# Reading a Greasy Groove: A Minibinder Against a Bacterial ATP-Binding Protein

Picture a protein surface that asks for two things at once. One part is oily and crowded with aromatic rings. Right beside it lie loops with exposed backbone and a few acidic side chains. A binder has to bury grease against the first and offer polar partners to the second. Our target was an ATP-binding protein from Campylobacterales, possibly one domain of it, and our binder was an 89-residue helical minibinder. Everything here, structures and binding changes alike, was computed by a model judging predicted interfaces; nothing was measured.

Target sequence: MDKFNQTLLFREYLKYGYYPFYFDKKSHYLLKLNETINAVIEIDIPSIFSIEYQNIRNLKKLIRVVCESHPYTPNIKELLGKMEMREDYRSLYRYLDYLHKAKVLKLIRASSRGDNIFSKPEKIYLNNTNLHHGYCDEAQIGTIREVFFMSMNFEHTITIPKKGDFLIDNKYLFEIGGKNKSFKQIKDIPNSFVVSDDIEIGSGNKIPLWLFGFLY

Starting binder sequence: GRSSSSSAFWIARLLRMAQRFRGARRAERLRREIEAEFGPDEAAHAIRILREQVRPFRRIGPPILERLERELEVAIDALEEVLRRRRRR

A model of the two together, with the target as the first chain:
Amino acid sequence: MDKFNQTLLFREYLKYGYYPFYFDKKSHYLLKLNETINAVIEIDIPSIFSIEYQNIRNLKKLIRVVCESHPYTPNIKELLGKMEMREDYRSLYRYLDYLHKAKVLKLIRASSRGDNIFSKPEKIYLNNTNLHHGYCDEAQIGTIREVFFMSMNFEHTITIPKKGDFLIDNKYLFEIGGKNKSFKQIKDIPNSFVVSDDIEIGSGNKIPLWLFGFLY
Amino acid sequence: GRSSSSSAFWIARLLRMAQRFRGARRAERLRREIEAEFGPDEAAHAIRILREQVRPFRRIGPPILERLERELEVAIDALEEVLRRRRRR
């Protein structure tokens, strides 16, 4: 069988293609990416935001907790418990903000809160798919698809709606899924679309996920 | 390539090229890279697939899909130049 699957080669991009690195093997790519993230946390963030060295451990632990979670509404009290932090909520929100500004995490608010500044995040993602593969031990495909879509749309306003996965520019609803993702549940919602992984060509309101790579 | 197996690598290559360049000369730089990496058969195949994606975007109008259409058209124009240059030779 001499068939090549474009979606398989796209998955190599999701894993290895985002950062420019010199490497002999793909395993060296992910190792160097992990070292780069650690340098951001250990050197860049403390220098830029004037945080104390003993709090670097908390930044790393926070990223780890995000890696082990599904991208859903964080329970801040549970997050503080998992972090073993006895600091107030203010410190946790500062760490999340630092990691967001450093492009390690992406914090996304609920659509229902409008444009209110400093809303608690509705979902927390790694900033891109390579970071997820490189820093997290496990990469759930559903999460990777959402991270790809979200990261490629960085120039647009992204919020979390009550239905669907993402609301873009406060108006356009997107549902992200695999090859067999149906738009039946959202087809009657105006300005709604399905974004499907594992397809090369879309039809109607079903758009191939890989196309959104052109937005980056 | 004369078969779809040859074209199987074009999506990843095209995405990497499109994402490498920023700024005022992005389209020119993309065009030069595509010309170096794509043969006429690959370009024709890629154009066919990309054009089938662009047609629905013209009527719907979300700014994100309009932007996507514009980026796809930049890539399509670059691929078409490969075909035009071959005919001039």
């Amino acid at each position: 069988m001499d068939k090549f699957n474009q979606t398989l080669l796209f998955r190599e991009y999701l894993k290895y293609g985002y950062y420019p690195f010199y490497f002999d093997k793909k395993s060296h790519y992910l190792l160097k990416l992990n070292e780069t993230i650690n340098a951001v946390i250990e050197i860049d963030i403390p220098s830029i935001f004037s945080i104390e060295y003993q709090n670097i451990r908390n930044l790393k632990k926070l990223i780890r907790v995000v890696c082990e979670s599904h991208p859903y509404t964080p329970n801040i009290k549970e997050l503080l418990g998992k972090m073993e932090m006895r600091e107030d909520y203010r410190s946790l929100y500062r760490y999340l903000d630092y990691l967001h500004k450093a492009k390690v995490l992406k914090l996304i608010r609920a659509s229902s809160r409008g444009d209110n500044i400093f809303s608690k995040p509705e979902k927390i993602y790694l900033n891109n798919t390579n970071l997820h593969h490189g820093y997290c031990d496990e990469a759930q495909i559903g999460t990777i698809r959402e991270v790809f879509f979200m990261s490629m749309n960085f120039e647009h306003t992204i919020t979390i709606p009550k239905k669907g996965d993402f609301l873009i520019d406060n108006k356009y609803l997107f549902e992200i899924g695999g090859k067999n993702k149906s738009f039946k549940q959202i087809k009657d919602i105006p300005n709604s679309f399905v974004v499907s992984d594992d397809i090369e060509i879309g039809s109607g309101n079903k758009i191939p996920l890989w196309l959104f790579g052109f937005l980056y | 390539g004369r078969s779809s197996s040859s074209s199987a690598f074009w999506i990843a290559r095209l995405l990497r090229m499109a994402q490498r360049f920023r700024g005022a000369r992005r389209a020119e730089r993309l065009r030069r890279e595509i010309e170096a990496e794509f043969g006429p058969d690959e370009a024709a195949h890629a154009i066919r697939i990309l054009r089938e994606q662009v047609r629905p975007f013209r009527r719907i109008g979300p700014p994100i899909l309009e932007r996507l259409e514009r980026e796809l058209e930049v890539a399509i124009d670059a691929l078409e130049e490969v075909l035009r240059r071959r005919r001039r030779r």

The oily part of the target included W210, L211, F212 and F214 near its C-terminus, with Y172, F174 and F193 on nearby strands. E155 and E200 supplied negative charge from loops. The binder met this surface mostly with helices 1, 3 and 4. Each candidate was compared with the baseline, the best design so far, and replaced it only if predicted to bind better.

## 1. L72E

According to the prediction, the L72E variant bound the target far worse than the baseline, so the baseline stood. Binder L72, on helix 4, had packed against target L211 and F214. With glutamate there, the model could not settle on a dependable pose. A likely reason is that a negative charge was a poor replacement for an oily side chain between two hydrophobic residues.

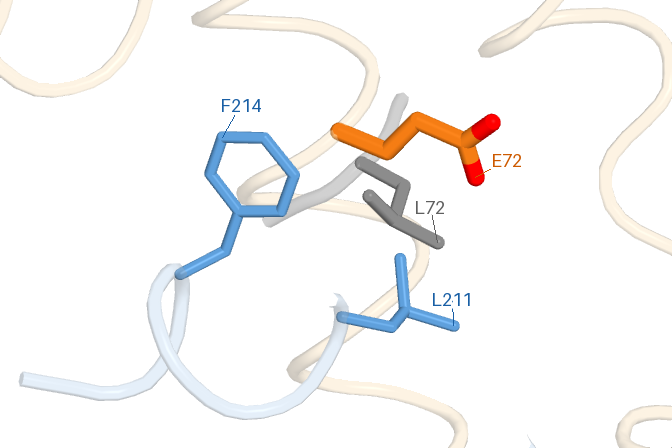
Close-up of L72E, old side chain gray and new one orange, with target residues L211 and F214 in blue. Each close-up shows one of several predicted models, with close polar atoms joined by dashes; only those that persist from model to model count as bonds in the text.

## 2. Q19M + L50N

Predicted binding by the Q19M + L50N variant trailed that of the baseline by a wide margin, and it was set aside. On helix 1, Q19 had hydrogen-bonded to target Y13 and to the backbone of G213, while also touching Y216. On helix 3, L50 had packed on W210. One mutation removed polarity and the other introduced it, perhaps a mismatch at both places. No reliable pose emerged, and the pair cannot be untangled.

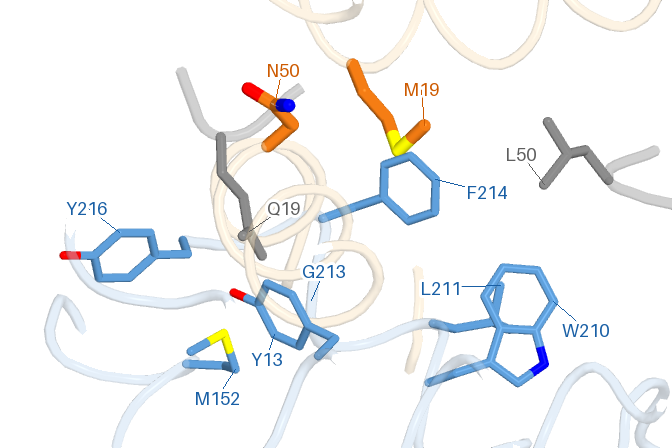
Close-up of Q19M + L50N, laid onto the earlier design's pose, with target residues Y13, M152, W210, L211, G213, F214 and Y216.

## 3. R67L

Mutant R67L; the target binding diminished, by the model's estimate, and the baseline was kept. Helix 4's R67 had formed a salt bridge with target E155, hydrogen-bonded to the backbone of L215 and packed on that same leucine. L67 kept only the packing. The inference is that leucine could replace the grease of arginine but not its charge.

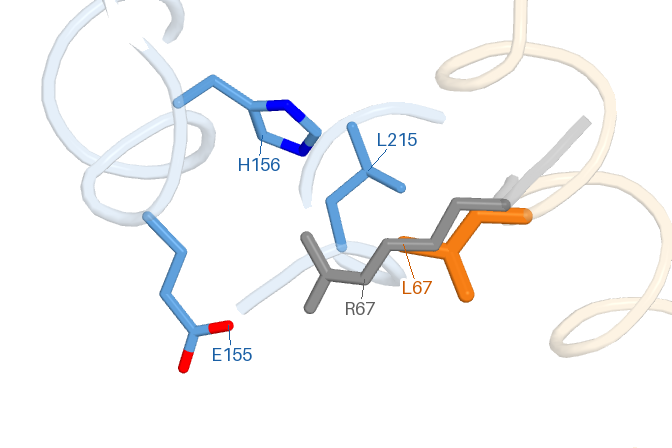
Close-up of R67L, with target residues E155, H156 and L215.

## 4. L15A + R67T

With the unchanged baseline as reference, L15A + R67T lowered predicted affinity for the target severely, and neither mutation was retained. L15, on helix 1, had packed on target F10, G213 and F214; R67 had made the contacts we just met. The variant had no trustworthy pose. Both replacements were smaller, and threonine also lacked arginine's charge, so lost contact on two helices may have contributed. The shares of the two remain unknown.

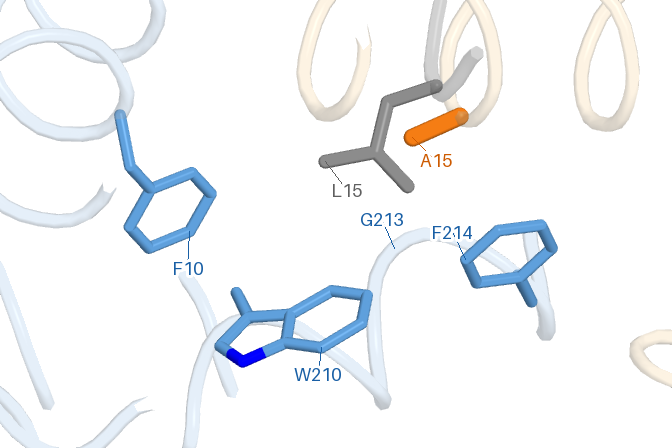
Close-up of L15A, with target residues F10, W210, G213 and F214.

## 5. L15Y

According to the prediction, the L15Y variant bound the target worse than the baseline, which therefore stayed. Tyrosine kept all of leucine's contacts, added packing on target Y13 and hydrogen-bonded to the backbone of W210. Meanwhile, binder R16 lost Y13, A18 lost F214, and I49 exchanged I201 for W210. Perhaps the larger side chain disturbed its neighbors, but the contacts alone do not settle it.

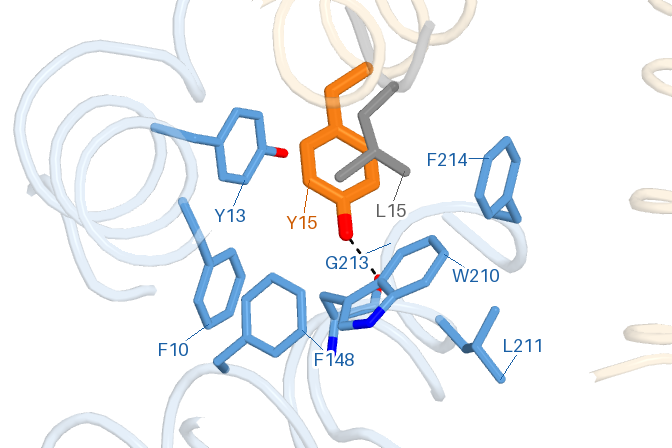
Close-up of L15Y, with target residues F10, Y13, F148, W210, L211, G213 and F214.

## 6. W10K

Predicted binding by the W10K variant trailed that of the baseline, and the mutation was dropped. Helix 1's W10 had packed on target W210; K10 held no steady contact. The neighbors suffered too: I11 lost Q6 and W210, and L15 lost F10. Lysine, charged and without a ring, was probably a poor substitute for tryptophan beside another aromatic residue.

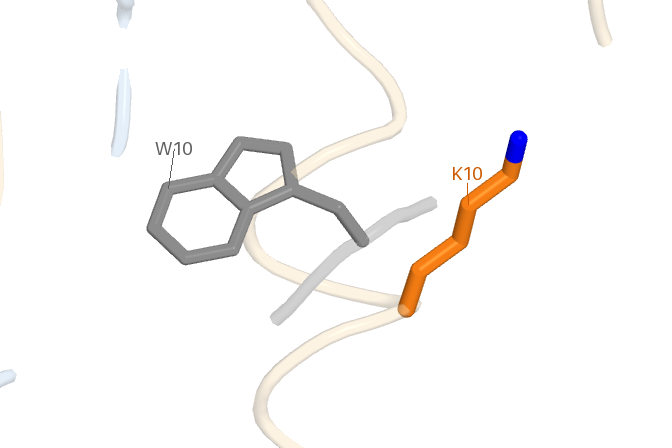
Close-up of W10K, the old binder laid onto the new pose; no target residue is close enough to be drawn.

## 7. G61K

Mutant G61K; the target binding was preserved, as far as the model could tell, and the baseline did not change. G61 sat in the loop before helix 4 and only grazed target Y172. K61 made no lasting contact of its own. With so little at stake there, a neutral result seems reasonable.

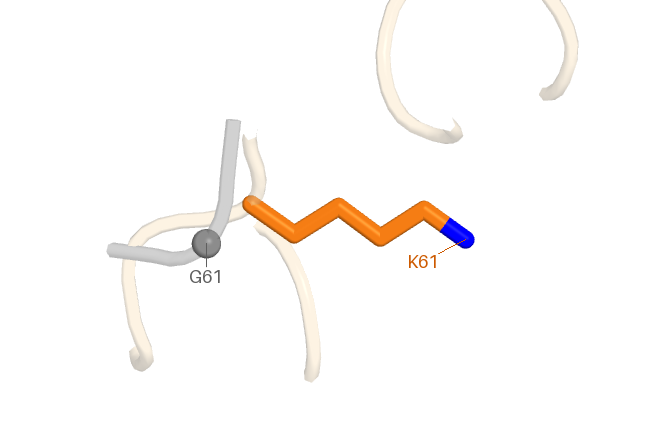
Close-up of G61K; no target residue is close enough to be drawn.

## 8. I11W + R16E

With the same baseline, I11W + R16E lowered predicted affinity for the target, and both mutations were left behind. W11 looked busy: it packed on target Q6, F10, E200 and W210 and hydrogen-bonded to Q6. Nearby, binder A8 gained packing on Q6, and W10 a hydrogen bond to E200. But E16 lost arginine's packing on Y13, and L50 lost W210. The new contacts evidently did not compensate, though we cannot say which mutation did the harm.

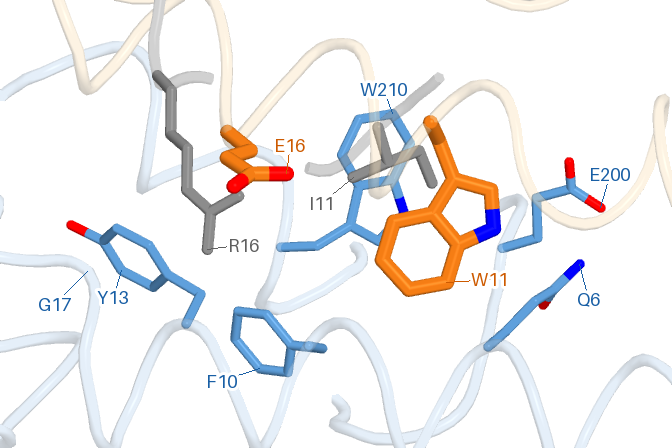
Close-up of I11W + R16E, with target residues Q6, F10, Y13, G17, E200 and W210.

## 9. I11M + L15I

According to the prediction, the I11M + L15I variant bound the target no differently from the baseline, so nothing was carried forward. M11 kept target Q6 and W210 and added E200. I15 kept G213 and F214, exchanging F10 for W210, while binder Q19 lost its packing on Y13. Both positions remained hydrophobic and similar in size, which may be why the pair was tolerated.

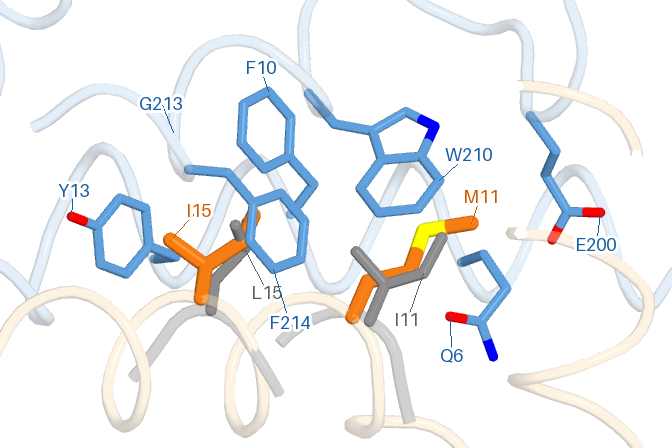
Close-up of I11M + L15I, with target residues Q6, F10, Y13, E200, W210, G213 and F214.

## 10. I49Y

Predicted binding by the I49Y variant trailed that of the baseline, and isoleucine was retained. On helix 3, Y49 still packed on target I201, just as I49 had. The visible change was next door, where binder W10 lost its packing on W210. The bulkier tyrosine may have cost more around it than it offered.

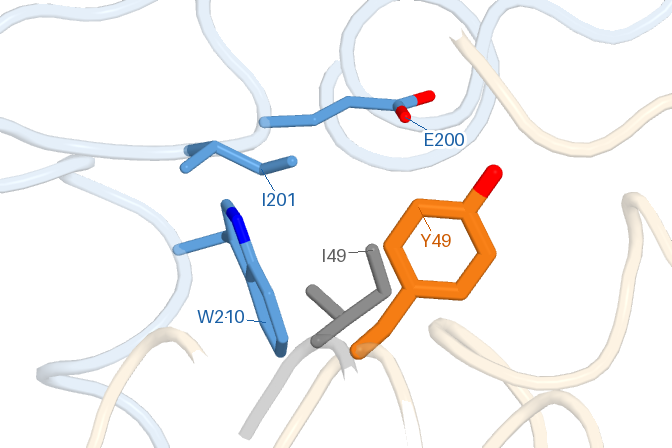
Close-up of I49Y, with target residues E200, I201 and W210.

## 11. P56Q

Mutant P56Q; the target binding was enhanced in the model, and this candidate became the new baseline. P56, on helix 3, had made no steady contact. Q56 packed on target G202 and S203 and hydrogen-bonded to the backbone of G204 and K206. Binder Q53 also gained packing on P208, while L65 lost F193. Glutamine's polar side chain plausibly suited exposed backbone that proline's could not hydrogen-bond.

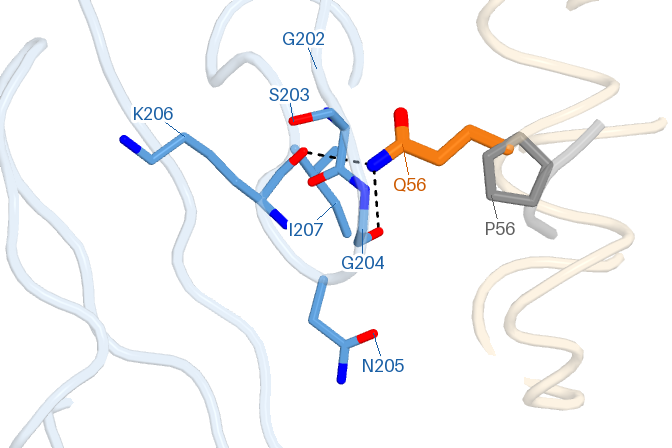
Close-up of P56Q, with target residues G202, S203, G204, N205, K206 and I207.

## 12. F9L

With P56Q now in the baseline, F9L kept predicted affinity for the target at the same level, and it was not adopted. Helix 1's F9 had packed on the target's own L9, and the binder's new leucine did the same. Here, it seems, any reasonably large oily side chain might serve.

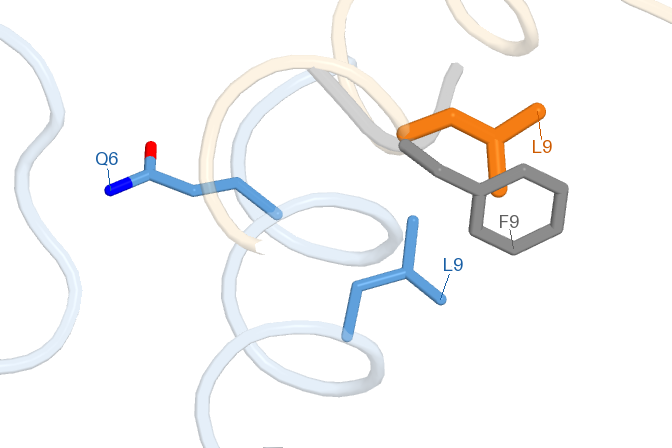
Close-up of F9L, with target residues Q6 and L9.

## 13. L15Q

According to the prediction, the L15Q variant bound the target worse than the baseline, so L15 remained. Q15 kept its packing on target G213 and F214 and gained a hydrogen bond to the backbone of W210. It lost F10, and binder W10 lost W210. A polar side chain was probably a poor fit in such hydrophobic company, even with that new hydrogen bond.

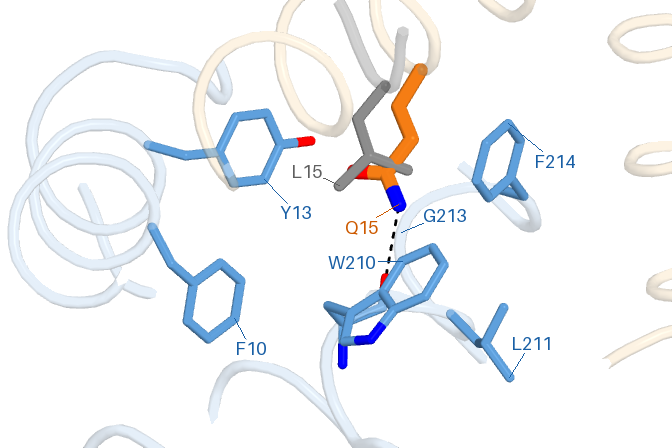
Close-up of L15Q, with target residues F10, Y13, W210, L211, G213 and F214.

## 14. I11R + L65F

Predicted binding by the I11R + L65F variant surpassed that of the baseline, and both mutations were carried forward. R11 gave up target Q6, kept W210, formed a salt bridge with E200 and hydrogen-bonded to the backbone of I199. On helix 4, F65 kept I207 and added F174 and F193. Some contacts vanished: R16 with Y13, P62 with F193 and P63 with Y172. Opposite charges on one side and an aromatic ring among hydrophobic residues on the other both make sense, but the gain belongs to the pair.

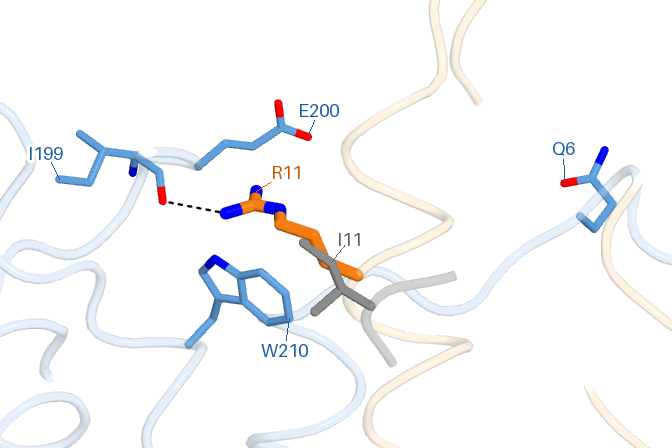
Close-up of I11R, with target residues Q6, I199, E200 and W210.

## 15. R16Q + Q53Y

Mutant R16Q + Q53Y; the target binding diminished sharply by prediction, and the baseline was untouched. R16 had only brushed target Y16 and G17, and Q16 held nothing steady. On helix 3, Y53 kept P208 and L211 and gained W210 and E200, including a hydrogen bond to the latter's backbone. It lost I201 and the hydrogen bond to the backbone of G202. The whole pose also shifted; the contacts do not explain so large a drop.

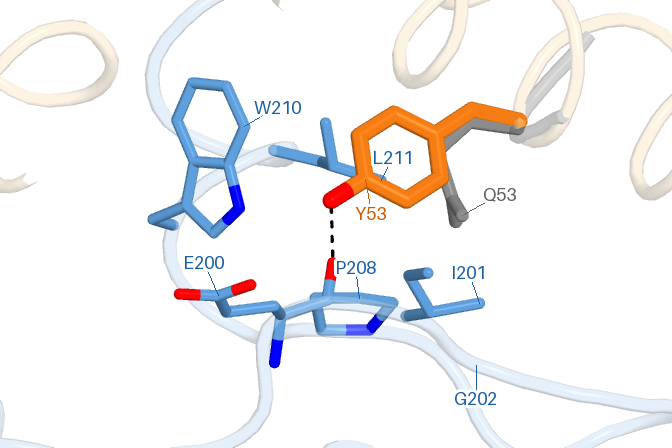
Close-up of Q53Y, with target residues E200, I201, G202, P208, W210 and L211.

## 16. P62A

With I11R + L65F in the baseline, P62A kept predicted affinity for the target about level, so proline stayed. P62, in the loop before helix 4, had packed on target Y172. The smaller A62 merely skimmed Y172 and F193, while binder F65 picked up F212. That gain may have offset the loss.

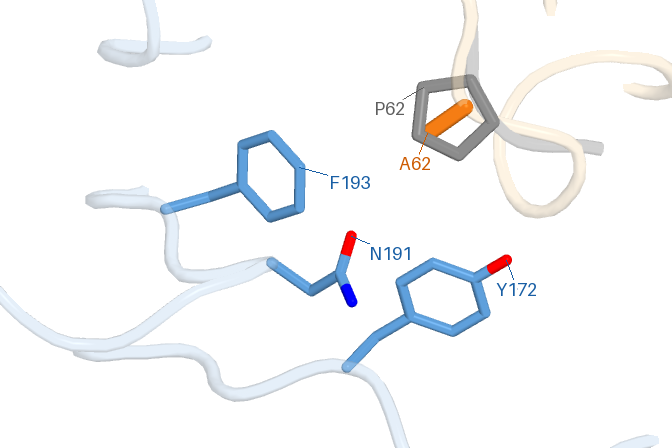
Close-up of P62A, with target residues Y172, N191 and F193.

## The design we ended with

The overall best carried P56Q, I11R and L65F, and was predicted to bind far better than the starting design, through a confidently modeled interface.

Final binder sequence: GRSSSSSAFWRARLLRMAQRFRGARRAERLRREIEAEFGPDEAAHAIRILREQVRQFRRIGPPIFERLERELEVAIDALEEVLRRRRRR

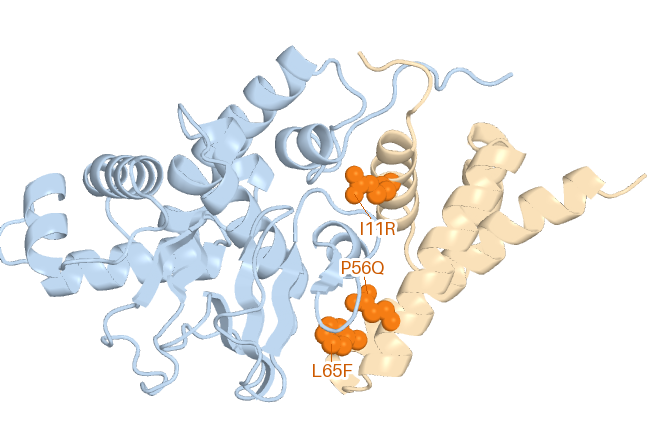
The whole final complex, target pale blue and binder pale orange, with the side chains that differ from the start as orange spheres.

## What this target wants from a binder

For the oily surface, the predictions favored hydrophobic side chains. Position 72 wanted leucine rather than glutamate, and position 10 wanted tryptophan rather than lysine. Position 15 favored leucine over tyrosine or glutamine; isoleucine was tolerated alongside I11M, while alanine was tested only with R67T. Position 49 favored isoleucine over tyrosine, so extra bulk was no automatic advantage.

For the polar edge, they favored side chains matched to their partners: arginine at 67, facing E155 and the backbone of L215, and glutamine at 56, reaching the backbone of G204 and K206. Arginine at 11, facing E200, and phenylalanine at 65, among F174, F193 and I207, looked good together, but their separate worth is unknown.

Positions 9, 61 and 62 tolerated the single changes tried. Q19 and L50 were altered only together, as were R16 and Q53 in the last severe loss, so keeping them is a cautious choice rather than a proven need. Above all, the predictions warned against putting charge into the grease, removing R67's charge, or judging a mutation by its new contacts alone.